Interviewer: What chemical problem does this site pose?

Designer: The target, a SnoaL-like domain-containing protein from Micromonosporaceae, presents a helical phenylalanine among polar and charged neighbours, with a strand edge nearby. A binder must cover the greasy ring while satisfying hydrogen bonds around it. All structures and binding outcomes here are computed predictions, not measurements.

Interviewer: The target sequence is: MSGTAEVVAFYAQSWINCDPGAVRRVIAGDAEIEWNLDQAVDDEELVQTLQRIAAFADSVTIVSTTCAGDRASLVYDCEAPFGTARMAEFVTVADGAVSEIRQVYDVVALRRYFPGLLDED

The starting nanobody is: EVQLVESGGGVVQPGGSLRLSCAASGFTFSDHIMYWYRQAAGIERELIASILTSSHAFYVDSVKGRFTISRDNSENTMYLQMNSLRAEDTGLYYCASMNSYETTIRRGNFGYWGQGTLVTVSS

A model of the two together, with the target as the first chain:
Amino acid sequence: MSGTAEVVAFYAQSWINCDPGAVRRVIAGDAEIEWNLDQAVDDEELVQTLQRIAAFADSVTIVSTTCAGDRASLVYDCEAPFGTARMAEFVTVADGAVSEIRQVYDVVALRRYFPGLLDED
Amino acid sequence: EVQLVESGGGVVQPGGSLRLSCAASGFTFSDHIMYWYRQAAGIERELIASILTSSHAFYVDSVKGRFTISRDNSENTMYLQMNSLRAEDTGLYYCASMNSYETTIRRGNFGYWGQGTLVTVSS
């Protein structure tokens, strides 16, 4: 497993495990984080949102991870009691830490299957 | 049977040092990300350090520069060298592991955990 792939796997497993301490450690202090529609957020907002997804979901599966150089893309299926919401993240790794995250997610599925998640933005 | 067994805890004065060990069995150690957590009385367990299969390490700010996590894959053992200990480092120290290739994580199933080793920093 490449260094980039391992850092990205640690990042993904950490938030899926509801381990905010691990997530904060793998994300660089000056990381650039964007939500679905250009909404820049800080690492605490990211951690809190991911915690809410992971805590409500029955399981999360990393459907695919693709790495090219210092960049990676991940696709997740977040299984909730009444349906699954798919999310993607585009991640850059620098100096063994995540330096950039851009998220894309299925707004309809998240609103339908993860109650209250998007209404609190 | 998976086992994680911590050792090396004890009583030490502020400014002192301890070295913790976590001996692992029942899984392919070199495929696992390894973790040290600690728990002070009345507080939730907190991550303090982790080490990837590549030996790349992460630390919380409160221990960075004082603690060093390491692993010896030939001995299936992880270590935590703790220097410049402070009273706030007192707590029960747990090792934990997760397979680095794990892709599906179900709620309530967070890898493997040890039983903990107690560290007390007092005069």

With each chain numbered sequentially, not by an antibody scheme, how do they meet?

Designer: Binder I33, Y35, S50, L52 and F58 surround target F10. CDR2 hydrogen-bonds to target E6, while CDR3 crosses Q13 and pairs with the target strand at V60 and I62. Each design modifies the best so far, the incumbent.

Interviewer: What comes of Y to F at position 35, in CDR1, with T to V at position 53, in CDR2?

Designer: Predicted binding is greatly reduced, and no reliable pose emerges. Binder Y35 rests against target F10, and T53 hydrogen-bonds to target E6 through both backbone and side chain. Each substitution removes a hydroxyl, but this pair cannot apportion the loss.

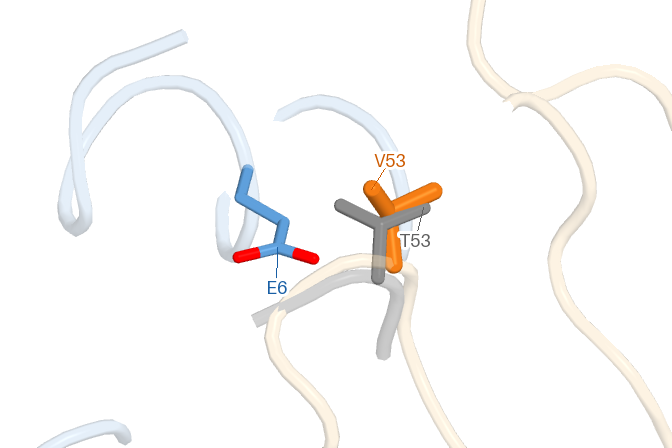
T to V at position 53 beside target E6, with the old side chain gray, the new one orange and target residues blue. The close-ups each come from a single predicted structure, whose polar contacts are dashed; the description keeps to bonds found in a majority of the models.

Interviewer: And Y to V at position 101, in CDR3?

Designer: That reduces predicted binding. The tyrosine lies against target M1, which a short, branched valine may not reach, though its placement is uncertain.

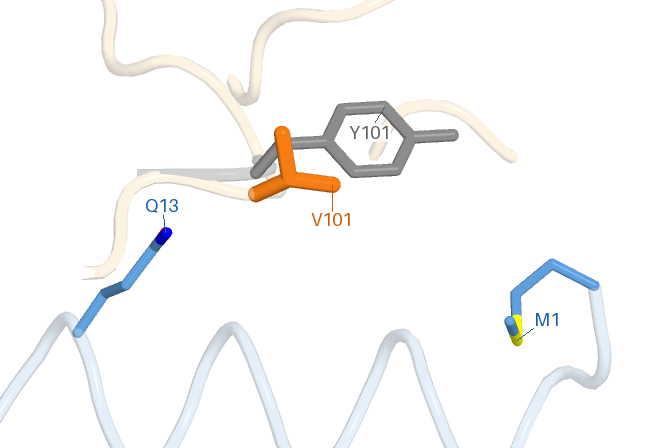
Y to V at position 101, with target M1 and Q13.

Interviewer: What about F to L at position 58, in CDR2?

Designer: Predicted binding is sharply reduced. The ring spans target F10, R25 and V26. Leucine gives no dependable pose, but plausibly lacks the broad, flat surface to bridge them.

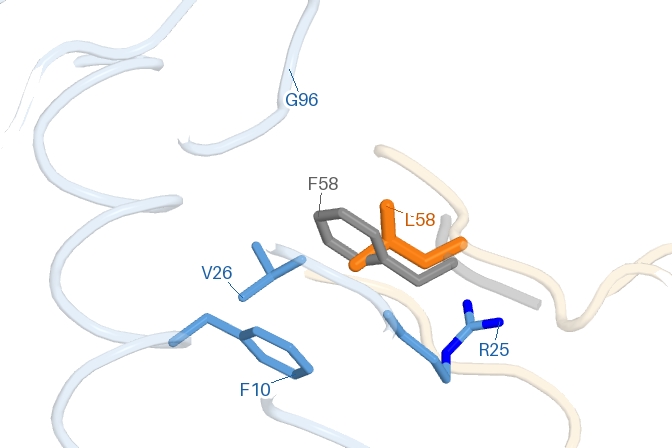
F to L at position 58, with target F10, R25 and V26.

Interviewer: Take M to L at position 98 with Y to S at position 101, both in CDR3.

Designer: Together they greatly reduce predicted binding, leaving the complex unresolved. Binder M98 lies along target Q13 and N17, and Y101 meets target M1. Losing that tyrosine is already costly with valine, while leucine's share is unknown.

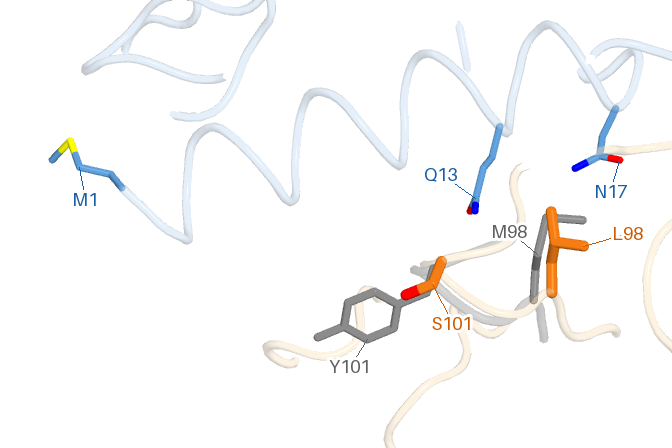
M to L at position 98 and Y to S at position 101, with target M1, Q13 and N17.

Interviewer: How does Y to F at position 35 fare alone?

Designer: Predicted binding is greatly reduced, with no trustworthy pose. The hydroxyl appears to matter, although the tyrosine's packing against target F10 does not explain why.

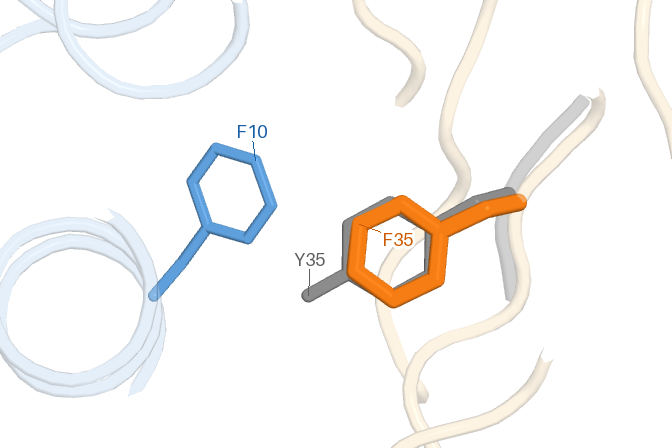
Y to F at position 35, with target F10.

Interviewer: And Y to L at position 35?

Designer: Here predicted binding is reduced, though less severely than with phenylalanine. Leucine's placement near target F10 is uncertain. Both replacements lack the hydroxyl, suggesting that hydrophobicity alone is insufficient.

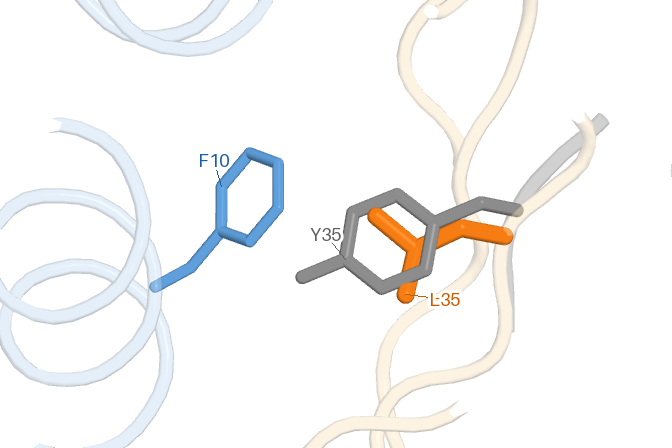
Y to L at position 35, with target F10.

Interviewer: What of S to A at position 50, in CDR2, with I to D at position 105, in CDR3?

Designer: The pair strongly reduces predicted binding, and no clear pose results. Binder S50 touches target F10, while I105 nestles against target Q13 and I16 and pairs with the V60 backbone. Burying a charge there is probably costly, but neither substitution is isolated.

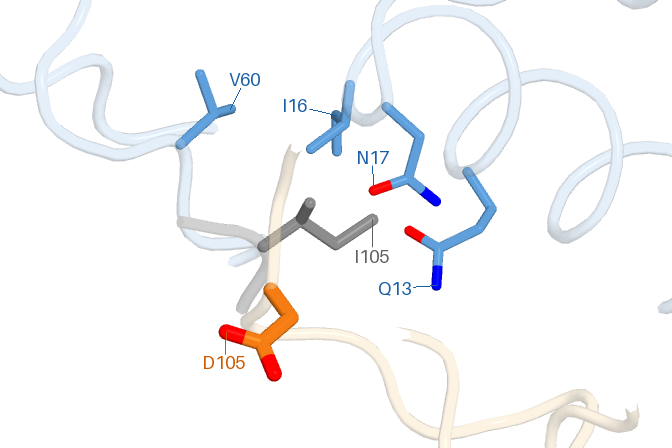
I to D at position 105, with target Q13, I16 and V60.

Interviewer: How about L to H at position 52, in CDR2?

Designer: Predicted binding is greatly reduced, so the starting nanobody remains the incumbent. Leucine fits against target E6 and F10. A rigid, polar imidazole may suit that space poorly, though no reliable pose shows how.

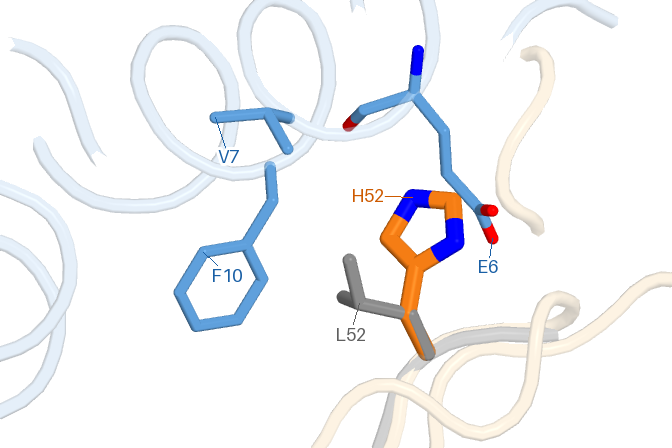
L to H at position 52, overlaid on the earlier design's pose, with target E6, V7 and F10.

Interviewer: And F to Y at position 58?

Designer: Predicted binding is improved, and this design becomes the incumbent. Tyrosine keeps the ring against target F10, R25 and V26 and adds a hydrogen bond to the G96 backbone, the likely benefit. Elsewhere, binder R107 gains contact with target C18 but loses hydrogen bonds to the backbone of F56, A57 and D58.

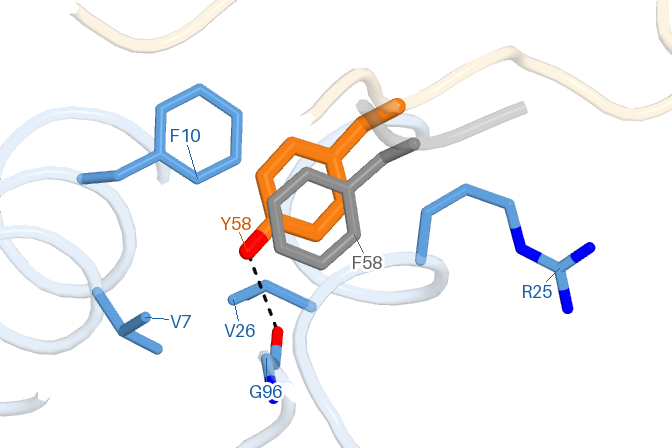
F to Y at position 58, with target F10, R25, V26 and G96.

Interviewer: What does L to H at position 52 do on this background?

Designer: It again greatly reduces predicted binding, without a credible pose. Binder Y58 apparently cannot compensate for losing leucine's fit against target E6 and F10.

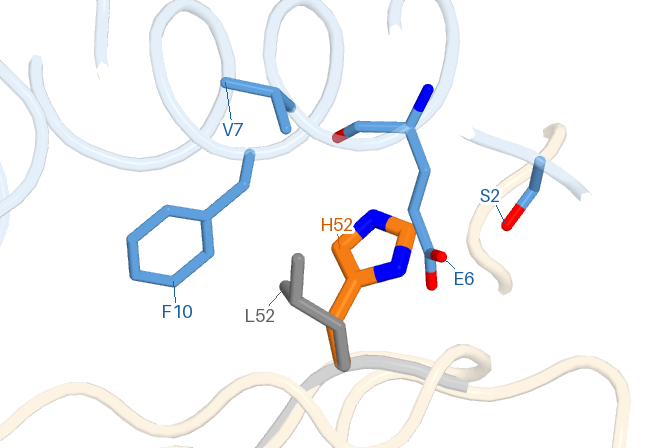
L to H at position 52, overlaid on the earlier design's pose, with target S2, E6, V7 and F10.

Interviewer: Consider H to R at position 56 with Y to F at position 59, both in CDR2.

Designer: They improve predicted binding, and both carry forward. The incumbent's H56 only grazes target D95 and G96, whereas the longer arginine settles against G96. Either ring at position 59 merely brushes target R25. Binder R107 regains its backbone bonds and leaves target C18, while binder M98 loses contact with target Q13. This design alone cannot assign credit.

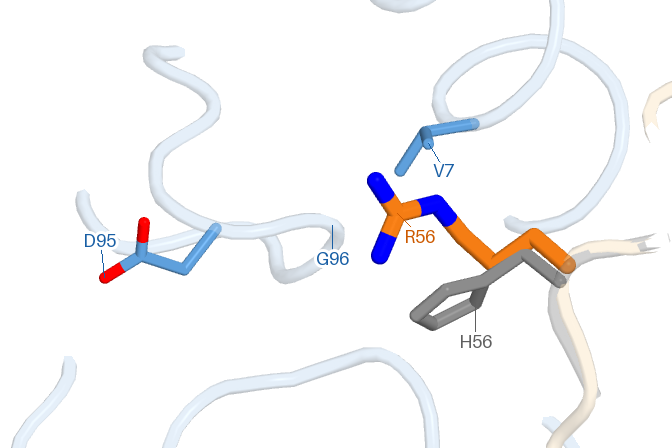
H to R at position 56, with target V7, D95 and G96.

Interviewer: What about R to H at position 56, keeping F59?

Designer: Predicted binding is reduced, so arginine stays. Histidine again only skims target D95 and G96, and some CDR3 contacts shift. The reversal isolates a contribution from arginine, plausibly its reach to G96.

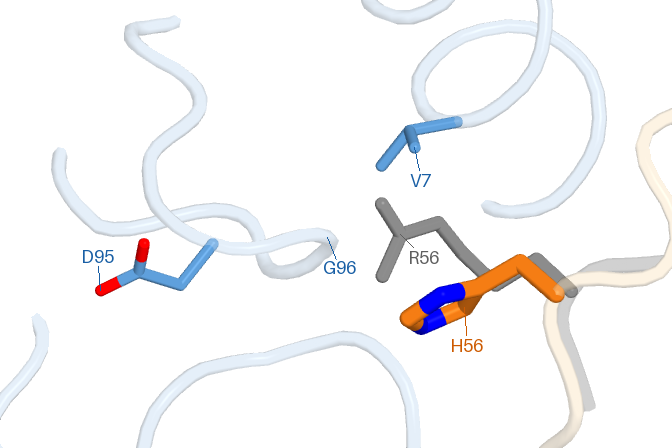
R to H at position 56, with target V7, D95 and G96.

Interviewer: And Y to M at position 101 with R to N at position 106, in CDR3?

Designer: Predicted binding is greatly reduced. Methionine still meets target M1, but asparagine trades arginine's packing on target S59 for glancing contact with D58 and S59. Binder R107 also loses its bond to the target F56 backbone. Either substitution could be responsible.

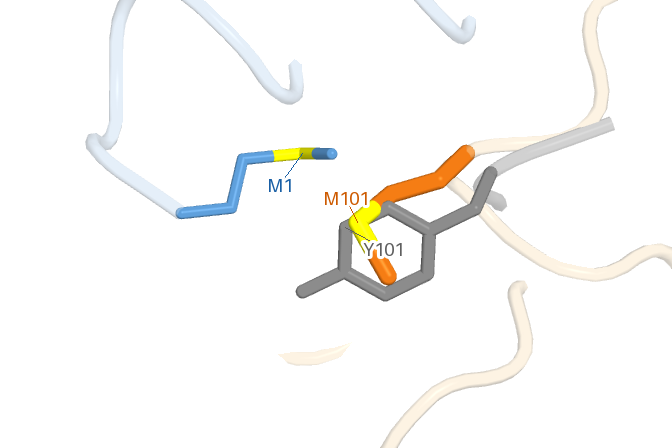
Y to M at position 101, with target M1.

Interviewer: What follows from S to I at position 100, in CDR3?

Designer: It improves predicted binding, giving a new incumbent. The backbone hydrogen bond to target Q13 persists, and isoleucine adds packing against M1, E6 and A9. The larger hydrocarbon seems to fill space that serine leaves empty.

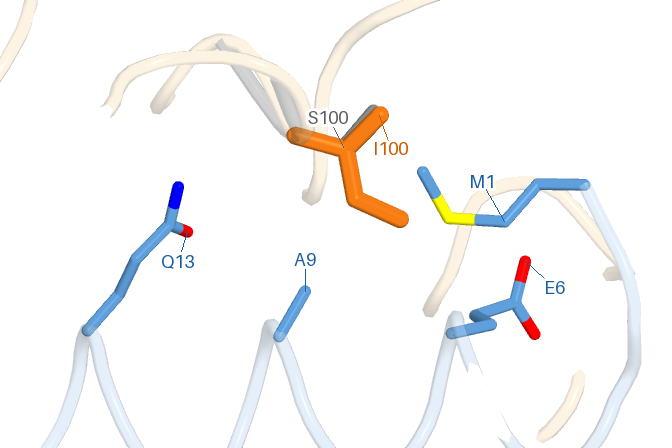
S to I at position 100, with target M1, E6, A9 and Q13.

Interviewer: Take F to G at position 59, in CDR2, with R to E at position 107, in CDR3.

Designer: Predicted binding is reduced. Glycine gains a backbone hydrogen bond to target R25. Glutamate lies against target C18 and A55, giving up arginine's salt bridge to D58 and bonds to the F56, A57 and D58 backbone. Charge repulsion is a reasonable suspect, though glycine's flexibility may contribute.

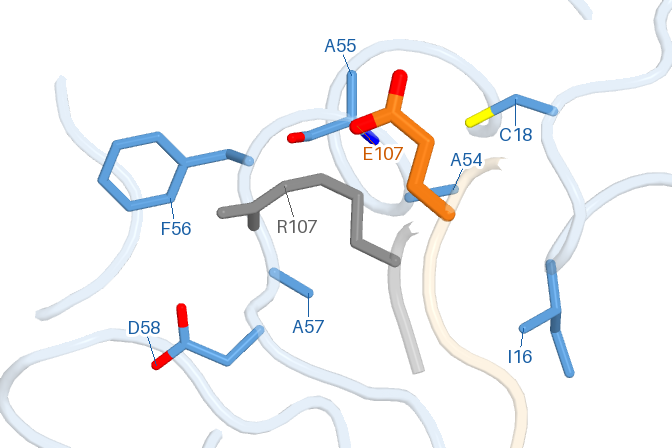
R to E at position 107, with target C18, A55, F56, A57 and D58.

Interviewer: And L to M at position 52, in CDR2, with E to H at position 102, in CDR3?

Designer: This greatly reduces predicted binding and leaves the pose uncertain. The incumbent's L52 contacts target E6, V7 and F10, and its E102 backbone bonds to target Q13. Position 52 already looks sensitive, but the effects cannot be separated.

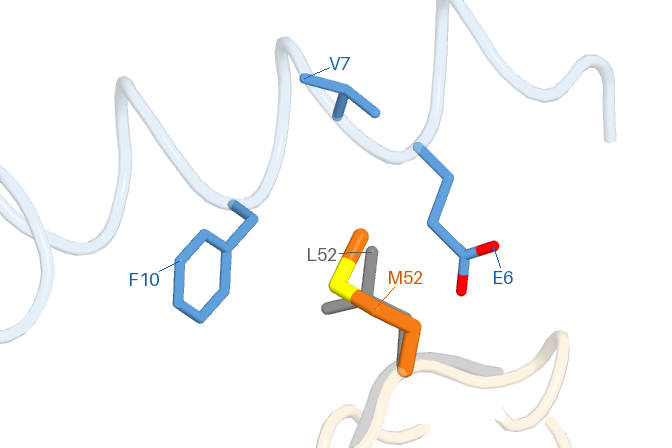
L to M at position 52, with target E6, V7 and F10.

Interviewer: Which design is best overall?

Designer: The one carrying R56, Y58, F59 and I100, with predicted binding greatly improved over the start and a confidently modelled interface.

Its sequence is: EVQLVESGGGVVQPGGSLRLSCAASGFTFSDHIMYWYRQAAGIERELIASILTSSRAYFVDSVKGRFTISRDNSENTMYLQMNSLRAEDTGLYYCASMNIYETTIRRGNFGYWGQGTLVTVSS

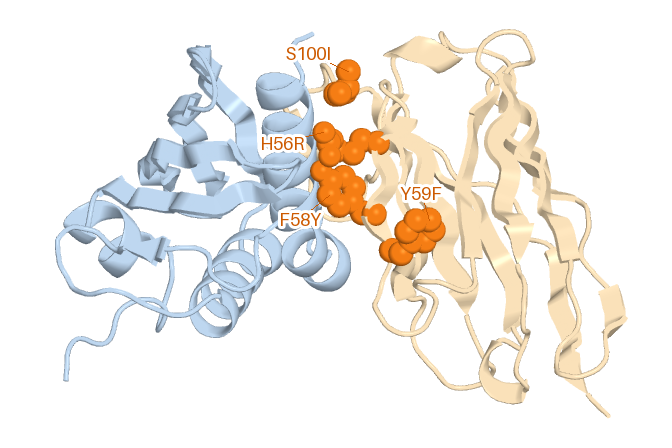
The whole final complex, with the target pale blue, the binder pale orange and side chains that differ from the start as orange spheres.

Interviewer: What does this target want from a binder?

Designer: The predictions favor enclosing target F10 with tyrosine at binder position 35, leucine at 52 and tyrosine at 58, whose hydroxyl reaches the target backbone. They also favor arginine's length at 56 and isoleucine's hydrophobic bulk at 100, while F59 has no demonstrated benefit of its own.

The favored design keeps binder T53 and S54 bonded to target E6, and the CDR3 backbone bonded to target Q13, V60 and I62. It also retains binder Y101, hydrophobic I105, and R107 opposite target D58.

The predictions argue against removing the hydroxyl at binder position 35, placing histidine at 52, or trading the rings at 58 and 101 for smaller aliphatic groups. Acids at 105 and 107 also look unfavorable, though that evidence comes only from paired substitutions.